Engineer: The target is the molybdopterin synthase catalytic subunit from Dimargaris.

Target sequence: MTLSPLPPQSRNDVLLTADTLDFARVINQTRDPAAGAVGSFLGTTRDVFNGQPVEKLEYEAYVPMATKQLHAIIAEARQQWPLHHVSIAHRLGDCPVGEISVVIAVSSAHRQAALHAVEFLIQRLKETVPIWKKEVLGNGTGAWKENLEALAHRHHTPSSC

Starting nanobody, numbered sequentially: QVQLQESGGGLVQAGGSLTLSCAVSGLTSSIKTLGWFRQAPGKEREFVAAILVSYDFTYYTDSVKGRFTISRDNAKNTVFLQMNSLKPEDTAVYYCAARVGRSVTFSENPSNYDYWGQGTQVTVSS

Computed backbone of the complex, before any changes:
Amino acid sequence: MTLSPLPPQSRNDVLLTADTLDFARVINQTRDPAAGAVGSFLGTTRDVFNGQPVEKLEYEAYVPMATKQLHAIIAEARQQWPLHHVSIAHRLGDCPVGEISVVIAVSSAHRQAALHAVEFLIQRLKETVPIWKKEVLGNGTGAWKENLEALAHRHHTPSSC
Amino acid sequence: QVQLQESGGGLVQAGGSLTLSCAVSGLTSSIKTLGWFRQAPGKEREFVAAILVSYDFTYYTDSVKGRFTISRDNAKNTVFLQMNSLKPEDTAVYYCAARVGRSVTFSENPSNYDYWGQGTQVTVSS
Repeated sequence: MTLSPLPPQSRNDVLLTADTLDFARVINQTRDPAAGAVGSFLGTTRDVFNGQPVEKLEYEAYVPMATKQLHAIIAEARQQWPLHHVSIAHRLGDCPVGEISVVIAVSSAHRQAALHAVEFLIQRLKETVPIWKKEVLGNGTGAWKENLEALAHRHHTPSSC
Repeated sequence: QVQLQESGGGLVQAGGSLTLSCAVSGLTSSIKTLGWFRQAPGKEREFVAAILVSYDFTYYTDSVKGRFTISRDNAKNTVFLQMNSLKPEDTAVYYCAARVGRSVTFSENPSNYDYWGQGTQVTVSS
């Protein structure tokens, strides 16, 4: 089925929150009768980094710029694929082992656009969105890190934004 | 509890301008996002513009960029929508909406907003 003959009421949703992510709501709010597929990605906290146990991740963001960049990468995805709804939620603050730090959901007429857009969005999020993570080890120490892809593309200071 | 009351709607000729106001009262310190939505007859309620209260950052739907400006008056707890270069397709009931809590969002989905005003009619004649 091709796109509806009326312009779809497509929506973008961006959420930054210290609360536990409600991934079912994020995914379900992208459903639409005109969409035959929902693609999604869940990012979770692993229990090991470089051979050492991880207790949790801590996330910080410059909220206005992170929000703006999340909307910008959604706009980039829409230029490449015909999408219905796009929803991105990212957790801030503590994200213990096994918990979800990011949810991306995309609906579209069929699966290829949705799945390609999801992969594009998680990659672009890690490259461009100013959300930092700190891996807190079992002994309470840790260091702030940007994603490796993001380090290749920009300065760490806000003067370039 | 937050209360929102829109005003400033009316009849205007195409190409004209109109300013909508939304008076915000109650637990205003809890508000994180204020937004404008609109609903034309027979259509779903659609997003127009939003502002992050703590940061004064704004976001617009594509069809209104460059024509509409959302702003607010910090002293009066009022949010405005300046509408310029109005077109007949802008005809709708315009609603003010607020999101409260710890979450920060620009959301085009009406279900993500917690409080709504009663709406004000904007009619653009050709």

Analyst: Every structure and effect here comes from computational prediction, not measurement.

Engineer: The first round changes binder tyrosine 59 to lysine and arginine 102 to glutamate. In CDR2, Tyr59 rests on target His71; in CDR3, Arg102 salt-bridges target Asp19. How would predicted affinity compare?

Analyst: Predicted affinity is lower, with no reliable pose. Glu102 may repel Asp19, but losing the aromatic ring could also matter.

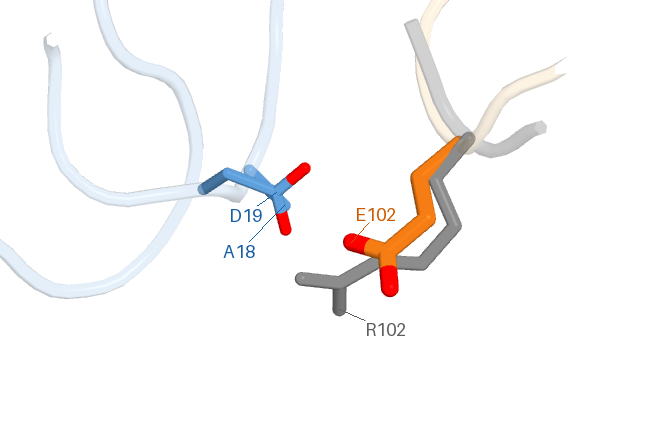
Arginine 102 to glutamate, overlaid on the earlier pose near target Ala18 and Asp19, with the old side chain gray, the new orange and the target blue. The close-ups each come from a single predicted structure, whose polar contacts are dashed; the description keeps to bonds found in a majority of the models.

Engineer: Should we avoid lysine 32 to glutamate with serine 103 to aspartate? Lys32, in CDR1, has no steady contact; Ser103, in CDR3, touches target Thr17.

Analyst: No, predicted binding rises sharply, making this the running best. Asp103 packs against target Leu15 and Thr17 and hydrogen-bonds to Thr17, perhaps outweighing its closeness to Asp19 and the loss of Arg102's salt bridge. Glu32 makes no steady contact, though this round cannot separate the substitutions.

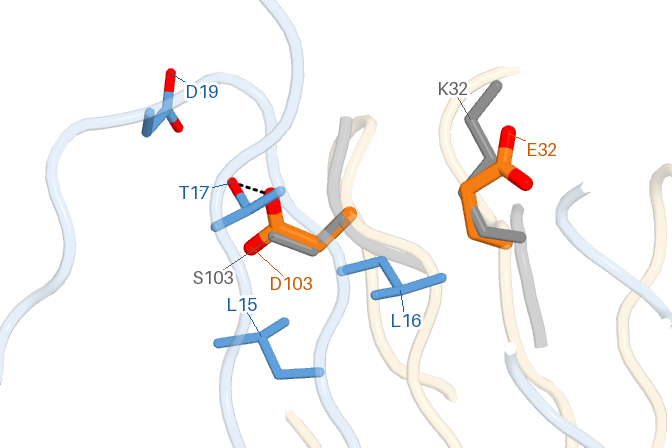
Serine 103 to aspartate and lysine 32 to glutamate, with target Leu15, Thr17 and Asp19.

Engineer: In CDR3, Phe106 pairs backbones with target Val14 and lies against helix residues Thr67 and His71. Glu108 packs on target Arg11 and Asn12, hydrogen-bonding to Asn12 and Asp13. How do phenylalanine 106 to histidine and glutamate 108 to methionine change predicted affinity?

Analyst: They are expected to lower it greatly, and no dependable pose emerges. A more polar ring may suit the helix poorly, or the lost carboxylate may be responsible.

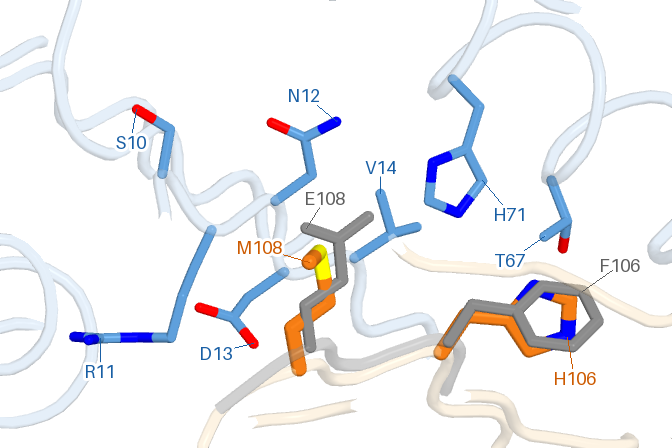
Phenylalanine 106 to histidine and glutamate 108 to methionine, with target Arg11, Asn12, Thr67 and His71.

Engineer: Imagine glutamate 108 to aspartate with asparagine 109 to serine. Both old residues touch target Arg11 and bond through their backbones to Asp13. How would that compare?

Analyst: Predicted affinity is much lower. Asp108 only grazes target Asn12 and Asp13, and Ser109 only brushes Asp13 and Gln29. The shorter side chains seem to loosen this stretch.

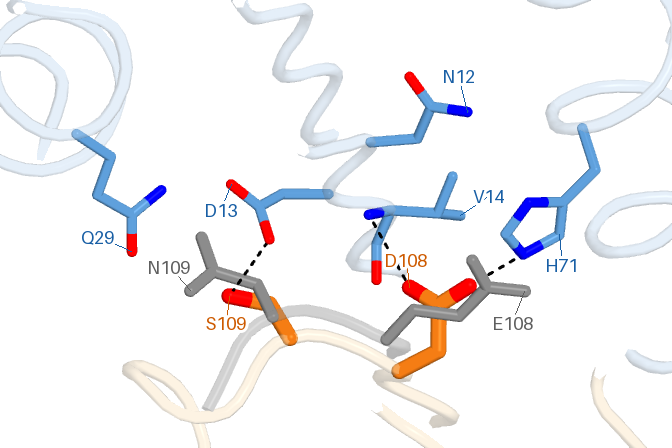
Glutamate 108 to aspartate and asparagine 109 to serine near target Asn12, Asp13 and Gln29, with the old binder overlaid on the new pose.

Engineer: Should glutamate 108 to aspartate alone be avoided, given Glu108's hold on target Asn12?

Analyst: Yes, predicted binding drops, though less steeply. Asp108 keeps a hydrogen bond to Asn12 but loses the backbone pairing, and its charge sits near target Asp13. The milder drop suggests Ser109 added to the previous loss.

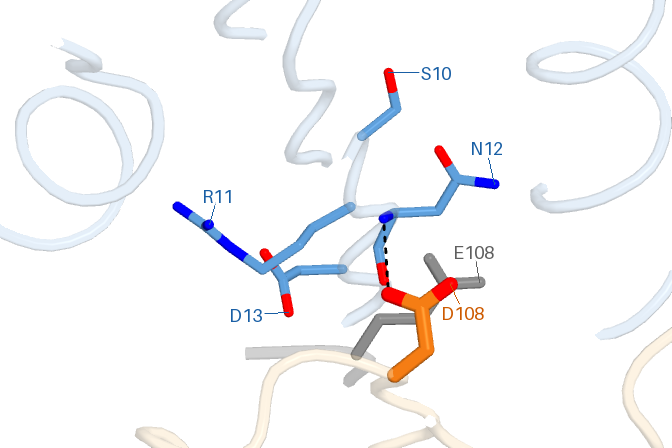
Glutamate 108 to aspartate, with target Arg11, Asn12 and Asp13.

Engineer: What about serine 107 to phenylalanine with glutamate 108 to tyrosine? Ser107 hydrogen-bonds to target Asp13, and Glu108 to Asn12.

Analyst: They greatly reduce predicted affinity, leaving no convincing pose. Bulky rings may not fit this polar stretch of strand, though neither can be singled out.

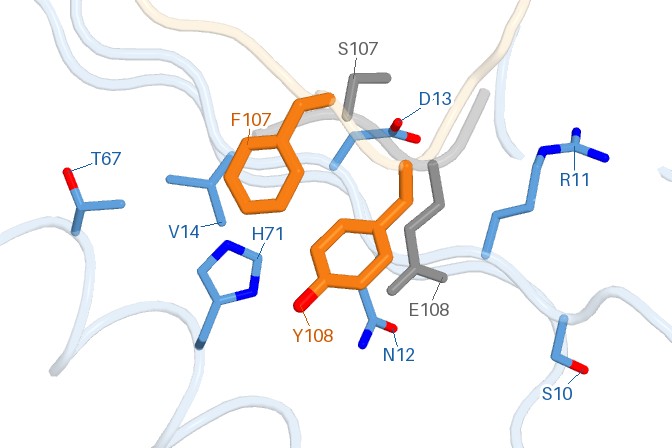
Serine 107 to phenylalanine and glutamate 108 to tyrosine, overlaid on the earlier pose near target Arg11, Asn12 and Asp13.

Engineer: Picture tyrosine 55 to leucine with threonine 105 to arginine. Tyr55, in CDR2, covers target Val63 and Pro64; Thr105, in CDR3, touches target Leu15 and bonds to Val14's backbone. How would modelled affinity compare?

Analyst: It is predicted to be higher, and both enter the running best. Leu55 keeps the same partners. Arg105 still touches Leu15 and salt-bridges target Asp13, plausibly offsetting its proximity to target Arg25. Binder Asn112 also reaches Asp13, and framework Glu44 pairs with target Arg11.

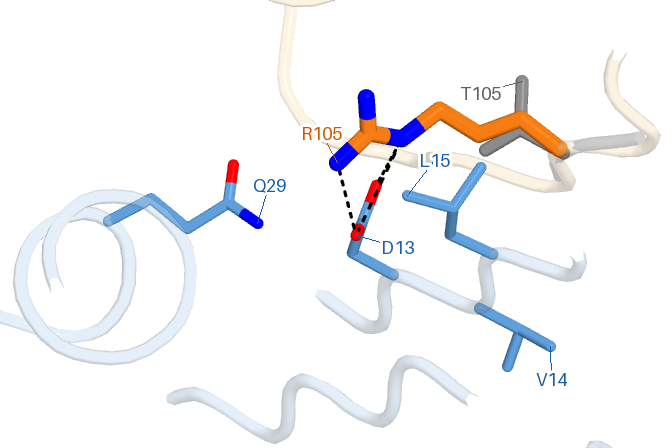
Threonine 105 to arginine, with target Asp13, Val14, Leu15 and Gln29.

Engineer: Should we avoid serine 107 to aspartate, where the hydroxyl bonds to target Asp13?

Analyst: Yes, predicted binding falls sharply. Asp107 puts negative charge beside Asp13, which loses its bonds to binder Arg105 and Asn112; the Glu44 salt bridge also goes. Repulsion likely unsettles the network.

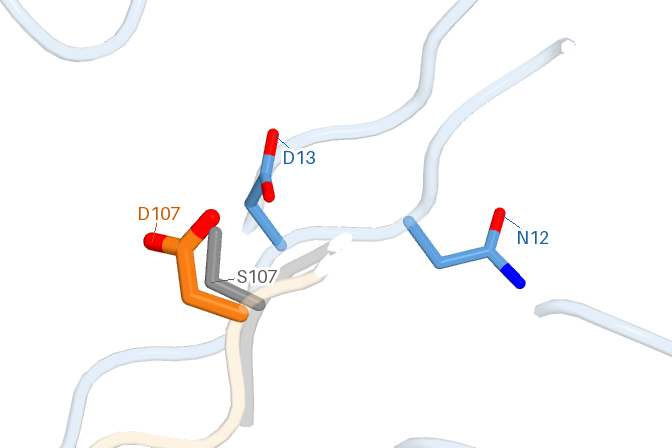
Serine 107 to aspartate, with target Asn12 and Asp13.

Engineer: How does phenylalanine 57 to valine change predicted affinity? This CDR2 ring currently leans on target Thr67 and Lys68.

Analyst: It is expected to raise it, so Val57 joins the running best. Valine sits against target Pro64, while binder Phe106 regains contact with Thr67. The smaller side chain may leave Phe106 room, although Asp103 loses its hydrogen bond to target Thr17.

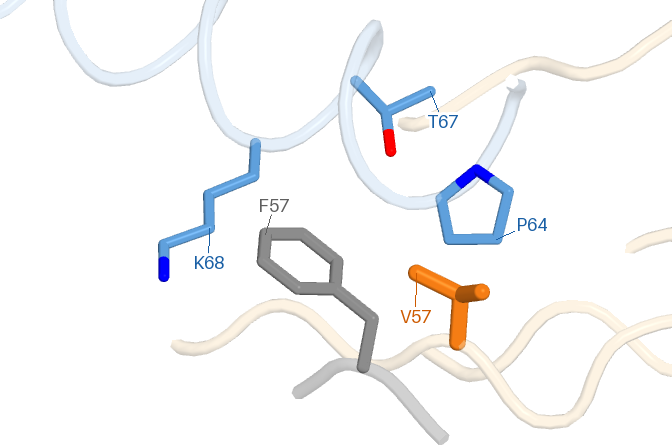
Phenylalanine 57 to valine, with target Pro64, Thr67 and Lys68.

Engineer: Imagine reverting aspartate 103 to serine. Asp103 lies against target Leu15 and Thr17, near Asp19's like charge. How would that compare?

Analyst: Predicted affinity is far lower, without a trustworthy pose. This suggests Asp103 contributed to the second round's gain. Its hydrogen bond was already absent, so that bond cannot explain the drop.

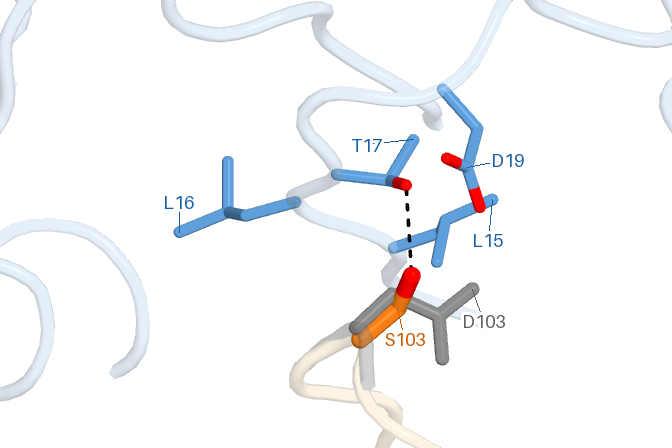
Aspartate 103 to serine, with target Leu15, Thr17 and Asp19.

Engineer: Should glutamate 108 to histidine be avoided? Glu108 still touches target Arg11 and pairs with Asn12.

Analyst: Yes, predicted binding drops steeply. His108 keeps those contacts, though binder Tyr59 loses a bond to Asn12 and Pro110 leaves Arg11. The contacts explain little; since aspartate also fared worse, both charge and reach may matter.

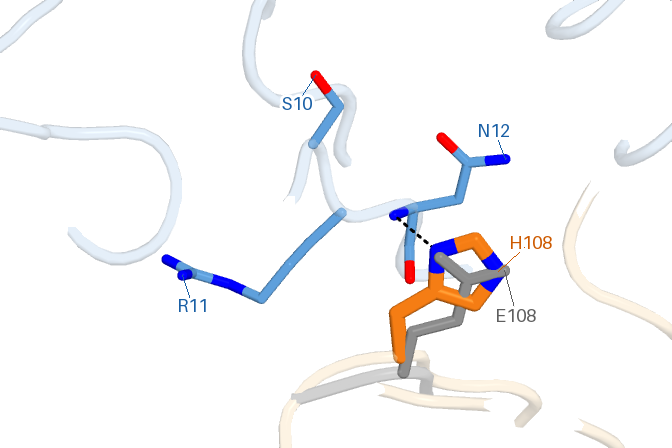
Glutamate 108 to histidine, with target Ser10, Arg11 and Asn12.

Engineer: What does valine 104 to leucine do? In CDR3, Val104 pairs backbones with target Leu16 and touches Val63.

Analyst: It greatly lowers predicted affinity. Leu104 retains both contacts, so they offer no explanation. Valine's compact, beta-branched shape may better suit strand pairing.

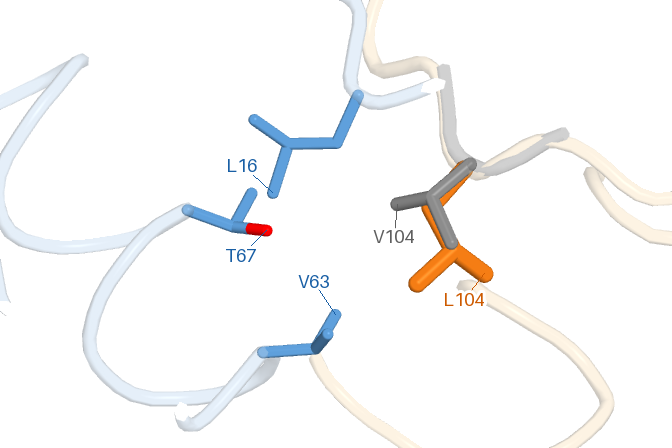
Valine 104 to leucine, with target Leu16, Val63 and Thr67.

Engineer: Suppose we combine valine 104 to methionine with phenylalanine 106 to histidine. The old residues pair with target Leu16 and Val14 and pack against the helix. How would computed affinity compare?

Analyst: It is predicted to be much lower, with no credible pose. Either substitution could disturb the hydrophobic packing that appears to support the pairing.

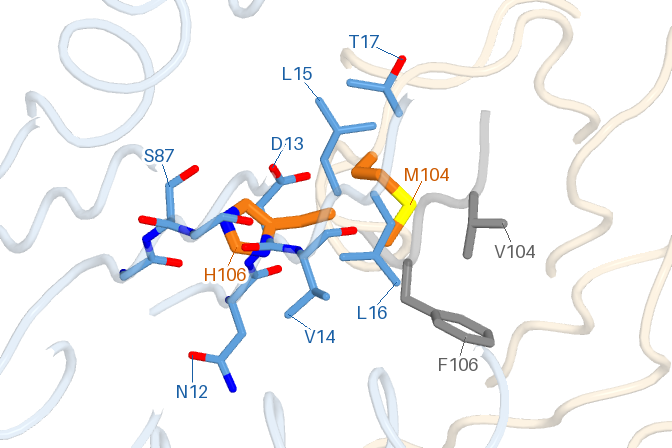
Valine 104 to methionine and phenylalanine 106 to histidine, overlaid on the earlier pose near target Val14, Leu15 and Leu16.

Engineer: Should we avoid arginine 105 to threonine with glutamate 108 to aspartate? Arg105 engages target Asp13, Leu15 and Gln29; Glu108 holds Asn12.

Analyst: Yes, predicted binding falls sharply, and the pose is uncertain. Removing a positive charge near Asp13 may compound the cost already seen with Asp108.

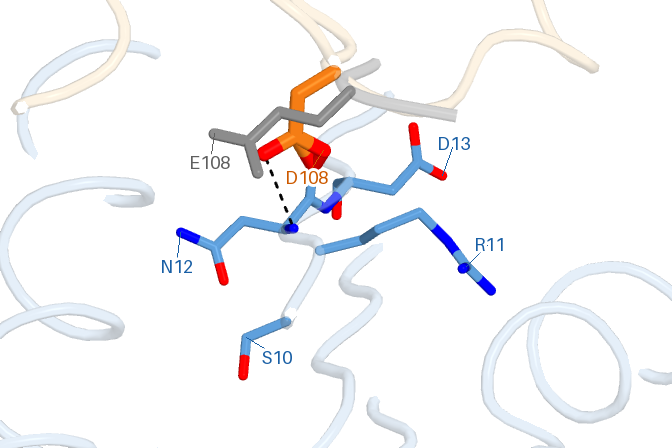
Glutamate 108 to aspartate, with target Arg11, Asn12 and Asp13.

Engineer: How does leucine 55 to tyrosine change predicted affinity? Leu55 rests on target Val63 and Pro64.

Analyst: It is expected to raise it, giving a new running best. Tyr55 has the same partners, perhaps covering them more fully. Binder Asp103 recovers its bond to target Thr17, and Val104 packs against Leu16. This hints that Arg105 drove the seventh round's gain.

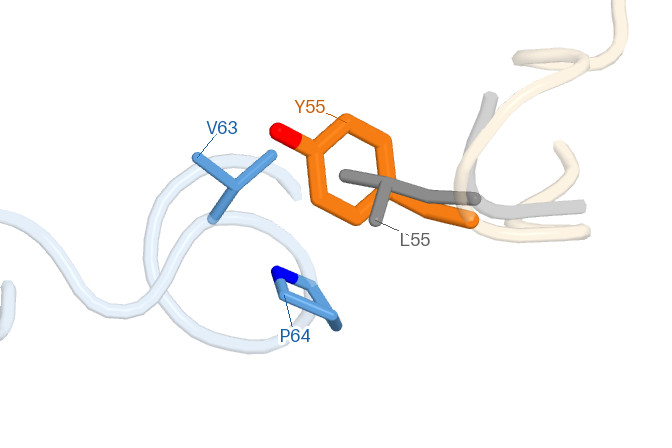
Leucine 55 to tyrosine, with target Val63 and Pro64.

Engineer: Which design is best overall?

Analyst: This one, carrying Glu32, Val57, Asp103 and Arg105. It has a confidently modelled interface and is predicted to bind far better than the start.

Final sequence: QVQLQESGGGLVQAGGSLTLSCAVSGLTSSIETLGWFRQAPGKEREFVAAILVSYDVTYYTDSVKGRFTISRDNAKNTVFLQMNSLKPEDTAVYYCAARVGRDVRFSENPSNYDYWGQGTQVTVSS

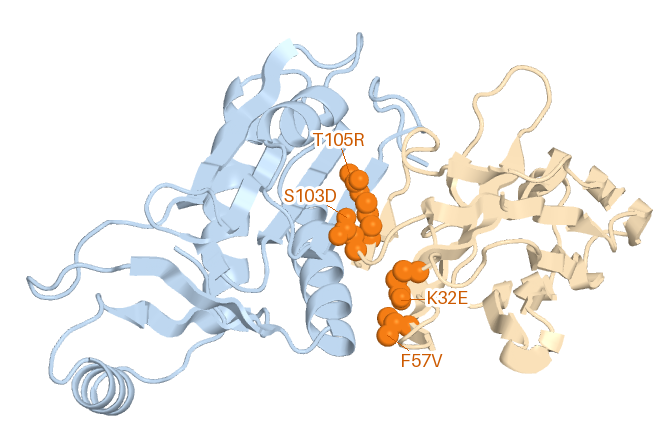
The final complex, with the target pale blue, the binder pale orange and side chains differing from the start as orange spheres.

Engineer: What does this target want from a binder?

Analyst: The predictions favor a CDR3 that runs along the target's strand, with binder Val104, Phe106 and Glu108 pairing backbones with Leu16, Val14 and Asn12. They favor compact valine at 104, a hydrophobic ring at 106 and glutamate's reach and charge at 108. Between these, they prefer Asp103 beside target Thr17, and positive Arg105 and small, polar Ser107 at target Asp13. In CDR2, aromatic Tyr55 and small Val57 suit the helix around target Pro64.

They argue against negative charge crowding Asp13, longer side chains at 104, serine at 103 and every replacement tried at 108. Support for keeping binder Tyr59, Phe106 and Asn109 is less direct, since each changed only alongside another residue.